# A nanobody against a HicB-like antitoxin domain protein

The nanobody covers a set of target strands rich in acidic residues and histidines, along with nearby loops and a helical flank. The target is a HicB-like antitoxin domain-containing protein from the Bacteroidota/Chlorobiota group.

Target sequence: MQNMFTFKIEPDEGEFHSWIPELPGCHTHGKTVAEAMQNLKDAMRLYLEVELEKNIAEQALEFVA

Starting nanobody: QVQLVETGGGLVQAGGSLRLSCAASGRISSIRRFAWFRQAPGTEREFVALIHGGGSPHYADSVKGRFVISRDNDKNMAYLQMNSLKSEDTAIYYCGASVRRPRGPLIIEASLEYWGQGTQVTVSS

A model of the two together, with the target as the first chain:
């Protein structure tokens, strides 16, 4: 089992900024630490789903070409 | 309500430097976040850097240590100092901004309410 993703959090004007350094642009926000971490988990899931769909589409184009 | 205009792009030799500016105008309340994205031909727009209201800068790994994002709140400006430029940095650079704190699991690109039209950076060898 590999630990592929680092969850980071920091203060942002009384709220919290959270991000995953390994996933460029996977940065989000929450009013509390718990909210920022939950939003980050949800953002990561969506980010990875989009990346998977792109990879499937690119493989289909390369197969046809 | 808010317009963003990028300036400072151009042609530069590899190893050189450029400084991009992003000027915000219009009905400006406090800008919460500025970010820079870039897009090269045949690729998707990618994250470069952001700076939030707490003032902490964040960078994509590909530019960390070479690029510096900063902001001037009095002028509603953001800057991207680009040093040690490489041919792979060639792209159109876009400034994005938001005046609201994001709610829900929006990633940075989706949370930016306003975008500039971009400025071309070309790095020749």
């Amino acid at each position: 089992m590999q630990n592929m993703f680092t969850f980071k959090i920091e203060p942002d004007e009384g709220e919290f900024h959270s991000w995953i350094p390994e996933l460029p642009g996977c940065h989000t926000h929450g009013k509390t630490v718990a909210e920022a971490m939950q939003n980050l988990k949800d953002a990561m899931r969506l980010y990875l789903e989009v990346e998977l769909e792109k990879n499937i589409a690119e493989q289909a184009l390369e197969f046809v070409a | 309500q808010v317009q963003l205009v990028e300036t400072g792009g151009g042609l530069v030799q590899a190893g050189g430097s450029l400084r991009l500016s992003c000027a915000a105008s219009g009905r400006i309340s406090s800008i919460r976040r500025f970010a820079w994205f870039r897009q090269a031909p045949g690729t998707e727009r990618e994250f470069v850097a952001l700076i939030h209201g707490g003032g902490s800068p964040h960078y994509a790994d590909s530019v960390k240590g070479r690029f510096v994002i900063s902001r001037d709140n009095d002028k509603n400006m953001a800057y991207l100092q680009m040093n040690s430029l490489k041919s792979e940095d060639t792209a159109i650079y876009y400034c994005g901004a938001s005046v609201r704190r994001p709610r829900g699991p929006l990633i940075i690109e989706a949370s930016l309410e306003y975008w500039g039209q971009g400025t071309q950076v070309t790095v020749s060898s």

All structures and binding changes here come from a computational model, not from measurement. Numbering is sequential along each chain and follows no antibody scheme. Every replacement is made in the nanobody, on the best design so far, called the working design.

1. Glycine 53 to lysine changes a CDR2 residue that only grazes target Asp12 and Glu13. On this prediction, the replacement would make binding much weaker. The model cannot place the variant reliably, so no contacts explain the loss.

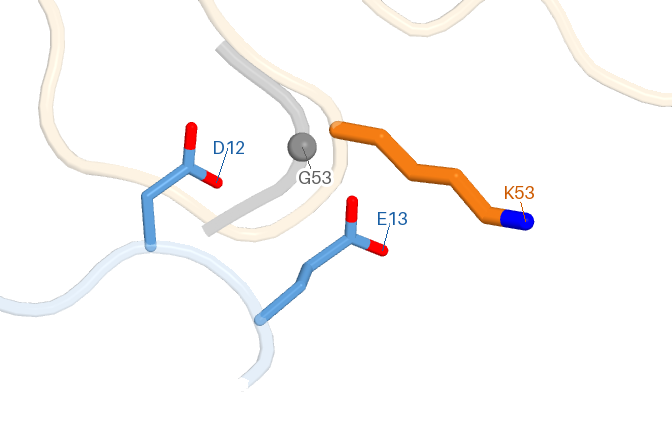
Glycine 53 to lysine, overlaid on the earlier pose, with the old residue gray, the new one orange and target Asp12 and Glu13 blue. Each close-up shows one of several predicted models, with close polar atoms joined by dashes; the text counts only contacts that most of the models share.

2. Glycine 54 to phenylalanine and leucine 106 to phenylalanine replace residues whose backbones hydrogen-bond to target Asp12 and Thr28, respectively. The variant is predicted to bind far less strongly than the working design. Its placement is uncertain, and either ring might crowd a close backbone approach.

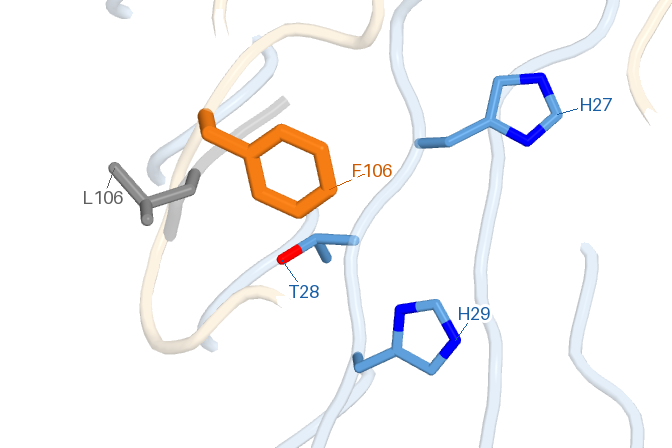
Leucine 106 to phenylalanine beside target His27, Thr28 and His29.

3. CDR3 takes proline 102 to serine, arginine 103 to glycine, isoleucine 108 to phenylalanine and alanine 110 to leucine. Pro102 rests on target His29, Arg103 pairs with Glu15 and lies against Lys31, Ile108 meets Gly25 and His27, and Ala110 has no lasting partner. The computed outcome, against the working design, is a large loss. No dependable complex emerges, and no single replacement can be blamed.

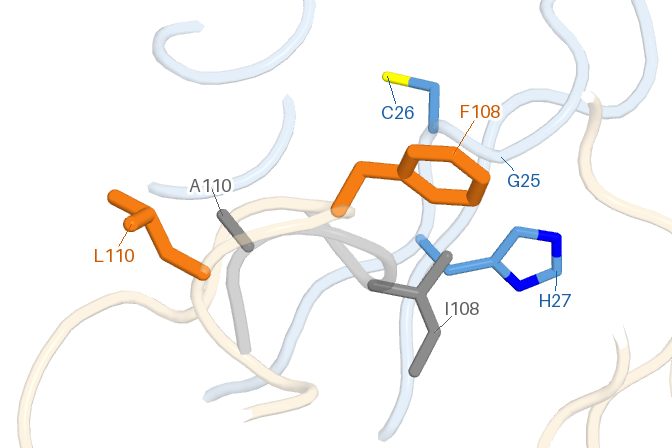
Isoleucine 108 to phenylalanine and alanine 110 to leucine, overlaid on the earlier pose, with target Gly25, Cys26 and His27.

4. Arginine 103 to histidine replaces the salt-bridge partner of target Glu15, while proline 105 to alanine removes a ring lying on the target's helical Asn39, Asp42 and Ala43. As modelled, the pair would make binding much weaker. The binding position is unresolved, and the cost could come from either site.

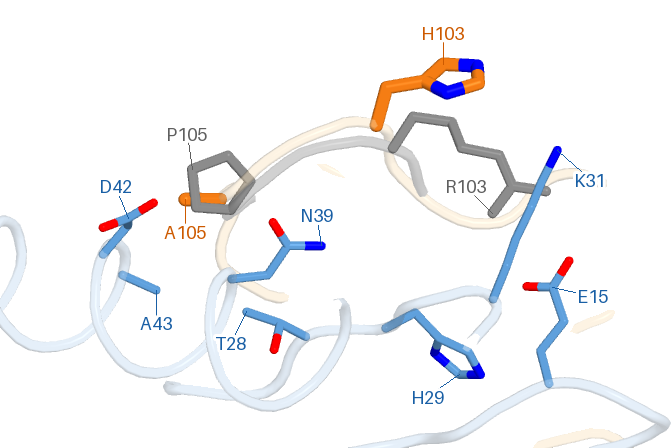
Proline 105 to alanine and arginine 103 to histidine, with target Glu15, Lys31, Asn39, Asp42 and Ala43.

5. Histidine 52 to leucine replaces a CDR2 residue that hydrogen-bonds to target Glu10 and Asp12 and leans on Asp12 and His17. The variant is predicted to bind more strongly and becomes the working design. Leu52 keeps the His17 contact, though both hydrogen bonds go, as does the bond from binder Gly54 to Asp12. Nonpolar packing may suit this spot better than polar bonds that must compete with water.

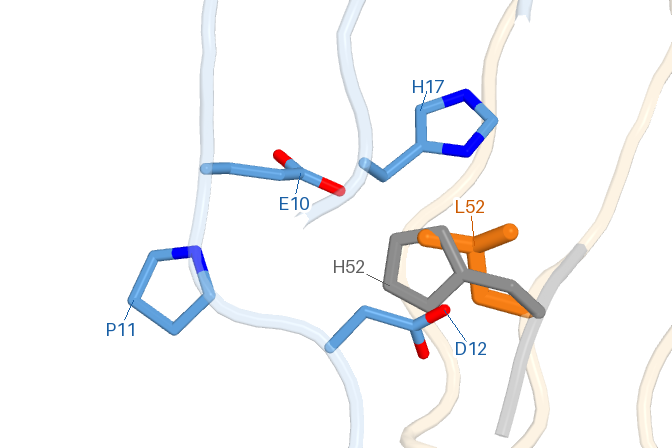
Histidine 52 to leucine among target Glu10, Pro11, Asp12 and His17.

6. Leucine 106 to lysine puts a charge on a residue whose backbone bonds to target Thr28. The predicted outcome is about even, and the working design keeps leucine. Lys106 makes the same bond, suggesting that the main chain matters most here.

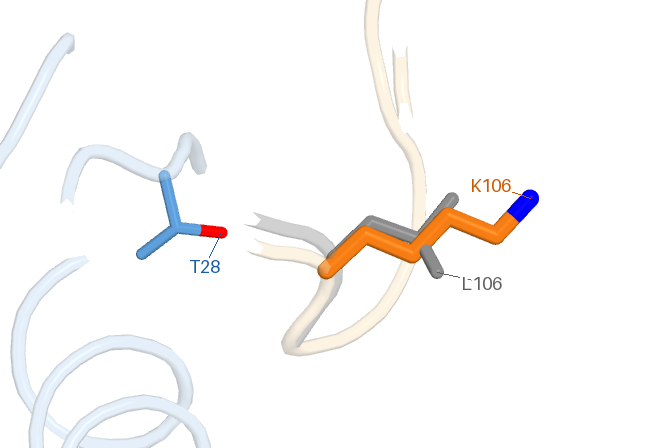
Leucine 106 to lysine beside target Thr28.

7. Serine 56 to lysine and isoleucine 107 to asparagine replace a hydrogen-bond partner of target Glu10 and a side chain resting on target Cys26. On this prediction, they would weaken binding. Both new residues merely brush the target, so either lost interaction could be responsible.

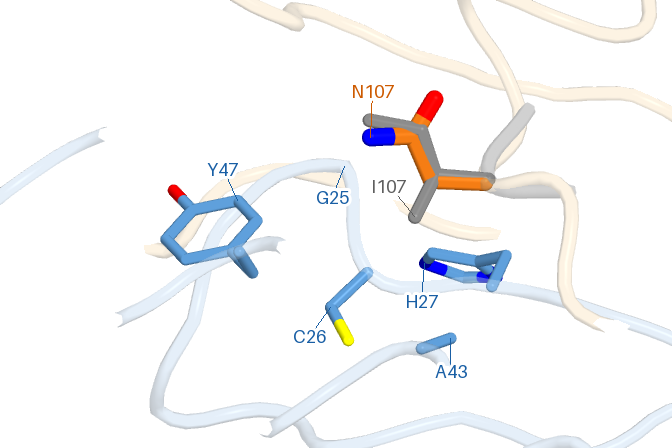
Isoleucine 107 to asparagine with target Gly25, Cys26, His27, Ala43 and Tyr47.

8. Isoleucine 107 to threonine changes only the residue on target Cys26. The variant is expected to bind less strongly than the working design. Thr107 loses that contact, and binder Arg33 loses a hydrogen bond to target His29. Like asparagine, threonine is probably too small or too polar for this patch.

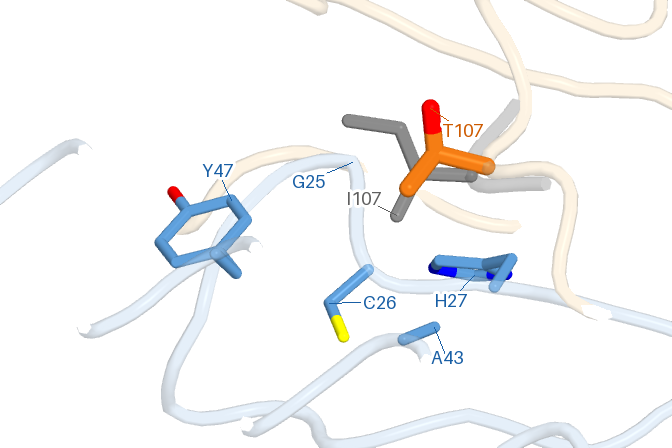
Isoleucine 107 to threonine with target Gly25, Cys26, His27, Ala43 and Tyr47.

9. Arginine 101 to methionine accompanies leucine 106 to lysine. Arg101 pairs with target Glu15, bonds to the Glu13 backbone and touches His29, while the Leu106 backbone bonds to Thr28. The computed outcome is a gain, and both replacements enter the working design. Met101 lies against target Asp12, Glu15 and His29, while Lys106 only skims the surface. Since Lys106 alone changes little, methionine is the likelier cause, perhaps because it packs without burying a charge.

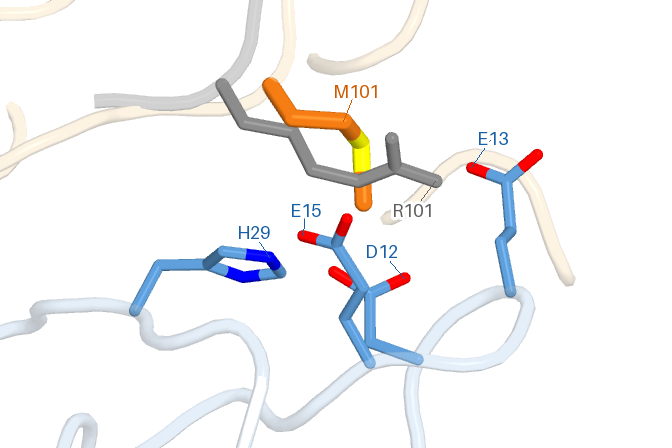
Arginine 101 to methionine among target Asp12, Glu13, Glu15 and His29.

10. Arginine 103 to histidine, now alone, replaces the side chain that pairs with target Glu15 and runs along Lys31. In the model, this would make binding much weaker. His103 makes only glancing contact with target His29, and binder Arg33 and Ile107 lose contacts too. Shorter and mostly uncharged, histidine probably cannot anchor the loop as arginine does.

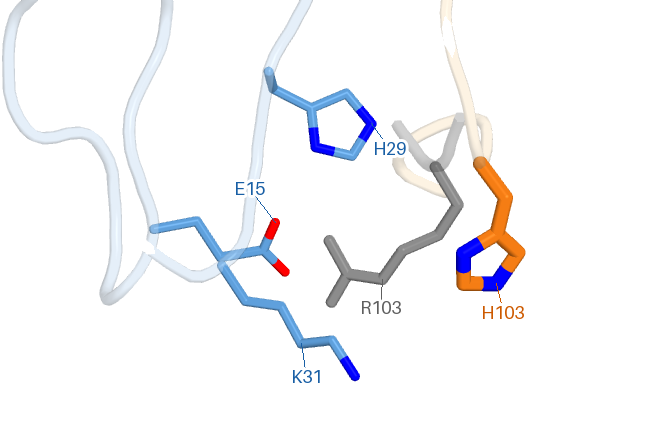
Arginine 103 to histidine near target Glu15, His29 and Lys31.

11. Serine 111 to alanine alters a CDR3 residue with no persistent target contact. The variant is predicted to bind about as strongly as the working design and is not kept. Ala111 also stays off the target. Among shifts elsewhere, target Glu15 trades binder Arg103 for Arg32, so that particular Arg103 salt bridge seems replaceable.

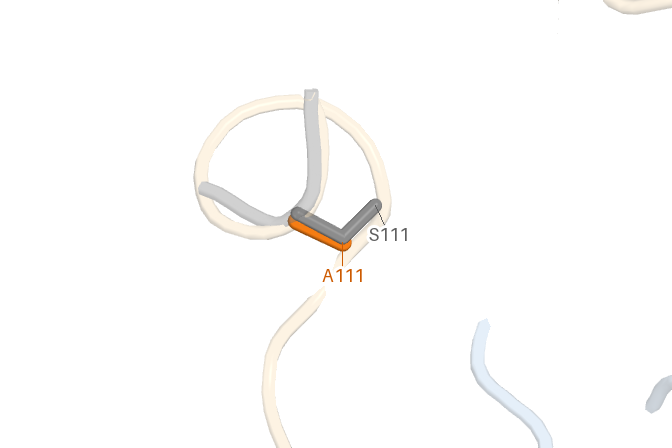
Serine 111 to alanine, with no target residue near enough to draw.

12. This variant combines proline 57 to alanine, methionine 101 to arginine, arginine 103 to glycine and lysine 106 to tyrosine. Pro57 has no regular partner, Met101 covers target Asp12, Glu15 and His29, Arg103 meets Glu15 and Lys31, and Lys106 grazes His27 and Thr28. The predicted outcome is a large loss. Arg101 forms salt bridges with target Asp12, Glu13 and Glu15, and Tyr106 bonds to His29, but Ala57 and Gly103 hold nothing. Losing Arg103 may outweigh the new contacts, though its effect is not isolated.

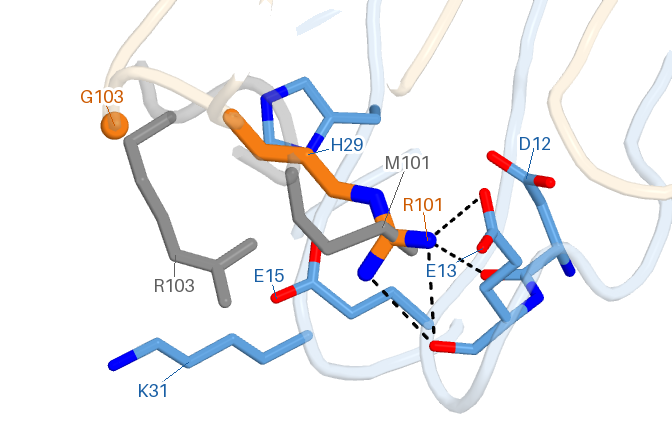
Methionine 101 to arginine and arginine 103 to glycine, with target Asp12, Glu13, Glu15, His29 and Lys31.

13. Proline 105 to glutamate replaces the ring seated on target Asn39 and Asp42. On this prediction, binding would be weaker. Glu105 gives up the helix contacts and makes a backbone bond to target Thr28, while binder Arg103 parts from Glu15. Repulsion from Asp42 or a looser loop could explain the result.

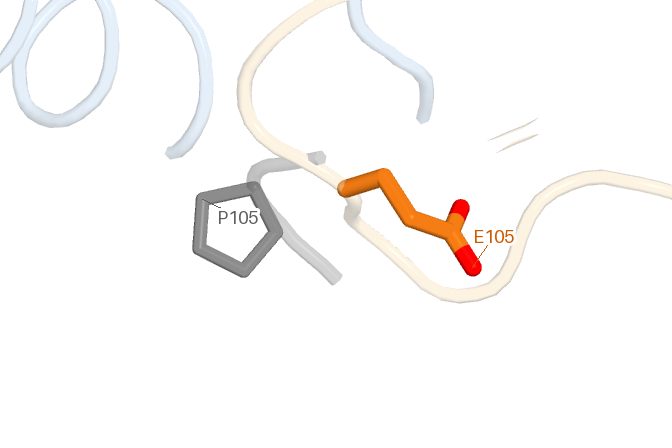
Proline 105 to glutamate, with the old binder overlaid on the new pose and no target residue near enough to draw.

14. Glycine 53 to lysine returns with serine 98 to alanine, alanine 110 to glutamate and serine 111 to alanine. Gly53 brushes target Glu13, and the others have no stable contact. The variant is predicted to bind more strongly, and all four replacements join the working design. Lys53 rests on Glu13, while the other three remain unengaged. Binder Arg32 switches from target Glu13 to Asp12 and Glu15, and Leu52 reaches Glu10. Lysine plausibly suits this acidic loop, but its large loss in variant 1 suggests dependence on the surrounding sequence, and no one replacement can take the credit.

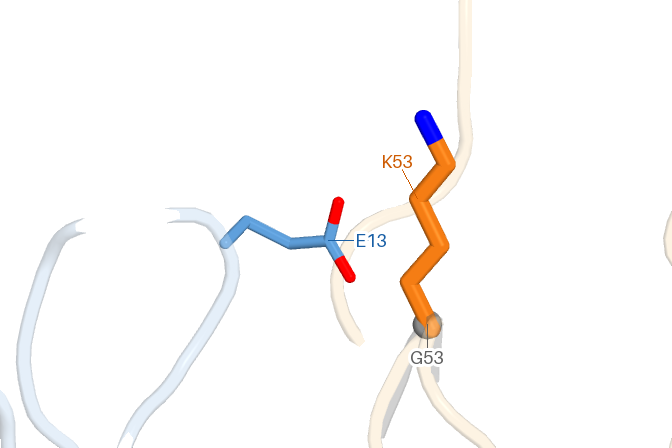
Glycine 53 to lysine beside target Glu13.

15. Histidine 58 to asparagine comes with proline 105 to tyrosine. His58 bonds to target Glu10 and lies against His17, Trp19 and His27, while Pro105 sits on the helix. The computed outcome, relative to the working design, is a loss. Asn58 retains only Trp19 and His27, Tyr105 keeps the helix contacts, and binder Arg103 leaves target Lys31 and Glu35. Either reduced contact at 58 or added bulk at 105 may be the cause.

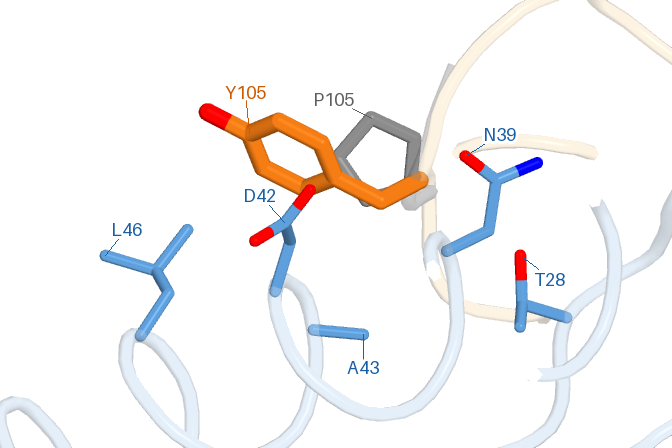
Proline 105 to tyrosine with target Thr28, Asn39, Asp42, Ala43 and Leu46.

16. Arginine 103 to glycine and isoleucine 108 to glycine remove two CDR3 side chains. Arg103 now pairs with target Glu35, touches Lys31 and bonds through its backbone to Asn39; Ile108 covers Gly25 and His27 and shares a backbone bond with the latter. As predicted here, the replacements would make binding much weaker. No reliable placement results, perhaps because the glycines remove packing and loosen the loop.

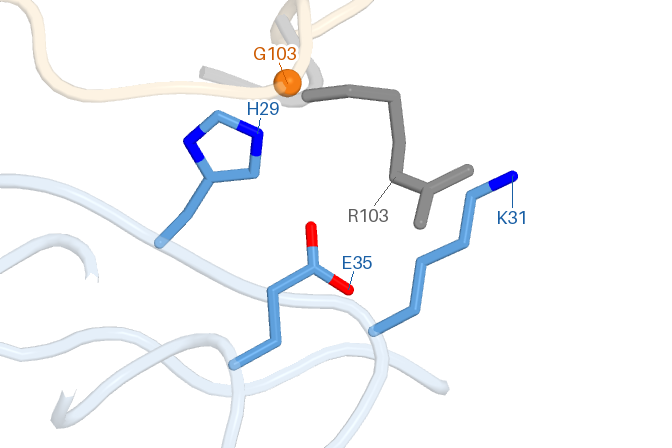
Arginine 103 to glycine near target His29, Lys31 and Glu35.

The best design is variant 14, predicted to bind far more strongly than the starting nanobody. It carries Leu52, Lys53, Ala98, Met101, Lys106, Glu110 and Ala111.

Final sequence: QVQLVETGGGLVQAGGSLRLSCAASGRISSIRRFAWFRQAPGTEREFVALILKGGSPHYADSVKGRFVISRDNDKNMAYLQMNSLKSEDTAIYYCGAAVRMPRGPKIIEEALEYWGQGTQVTVSS

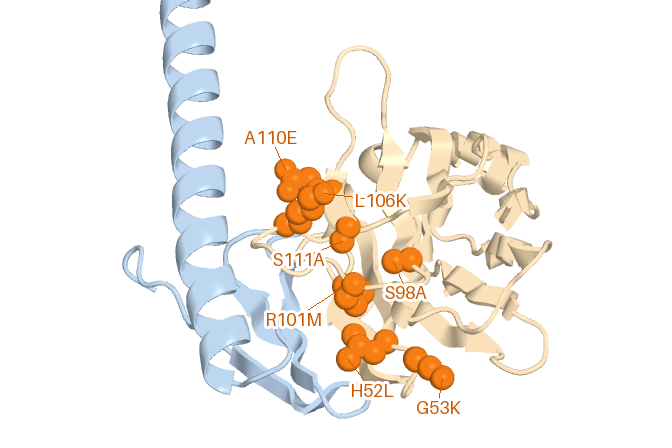
The final complex, with the target pale blue, the binder pale orange and the side chains that differ from the start as orange spheres.

Against this target, the predictions favor a CDR3 with a long, positive arginine at 103, proline at 105 against the helix, and nonpolar isoleucine at 107 on target Cys26. Binder positions 106 and 108 supply backbone bonds to target Thr28 and His27, with 106 accepting leucine or lysine. Leucine at 52 and probably methionine at 101 are favored against target His17 and His29, despite the acidic surroundings. Binder Arg32, Arg33 and, in this sequence, Lys53 meet the acidic residues, while Ser56 and His58 bond to target Glu10. Framework Glu44 and Phe47 also make contact but are untested.

The predictions argue against shortening Arg103, putting small polar residues at 107 or placing an acid at 105. They also give no assurance that extra salt bridges can make up for a lost CDR3 anchor.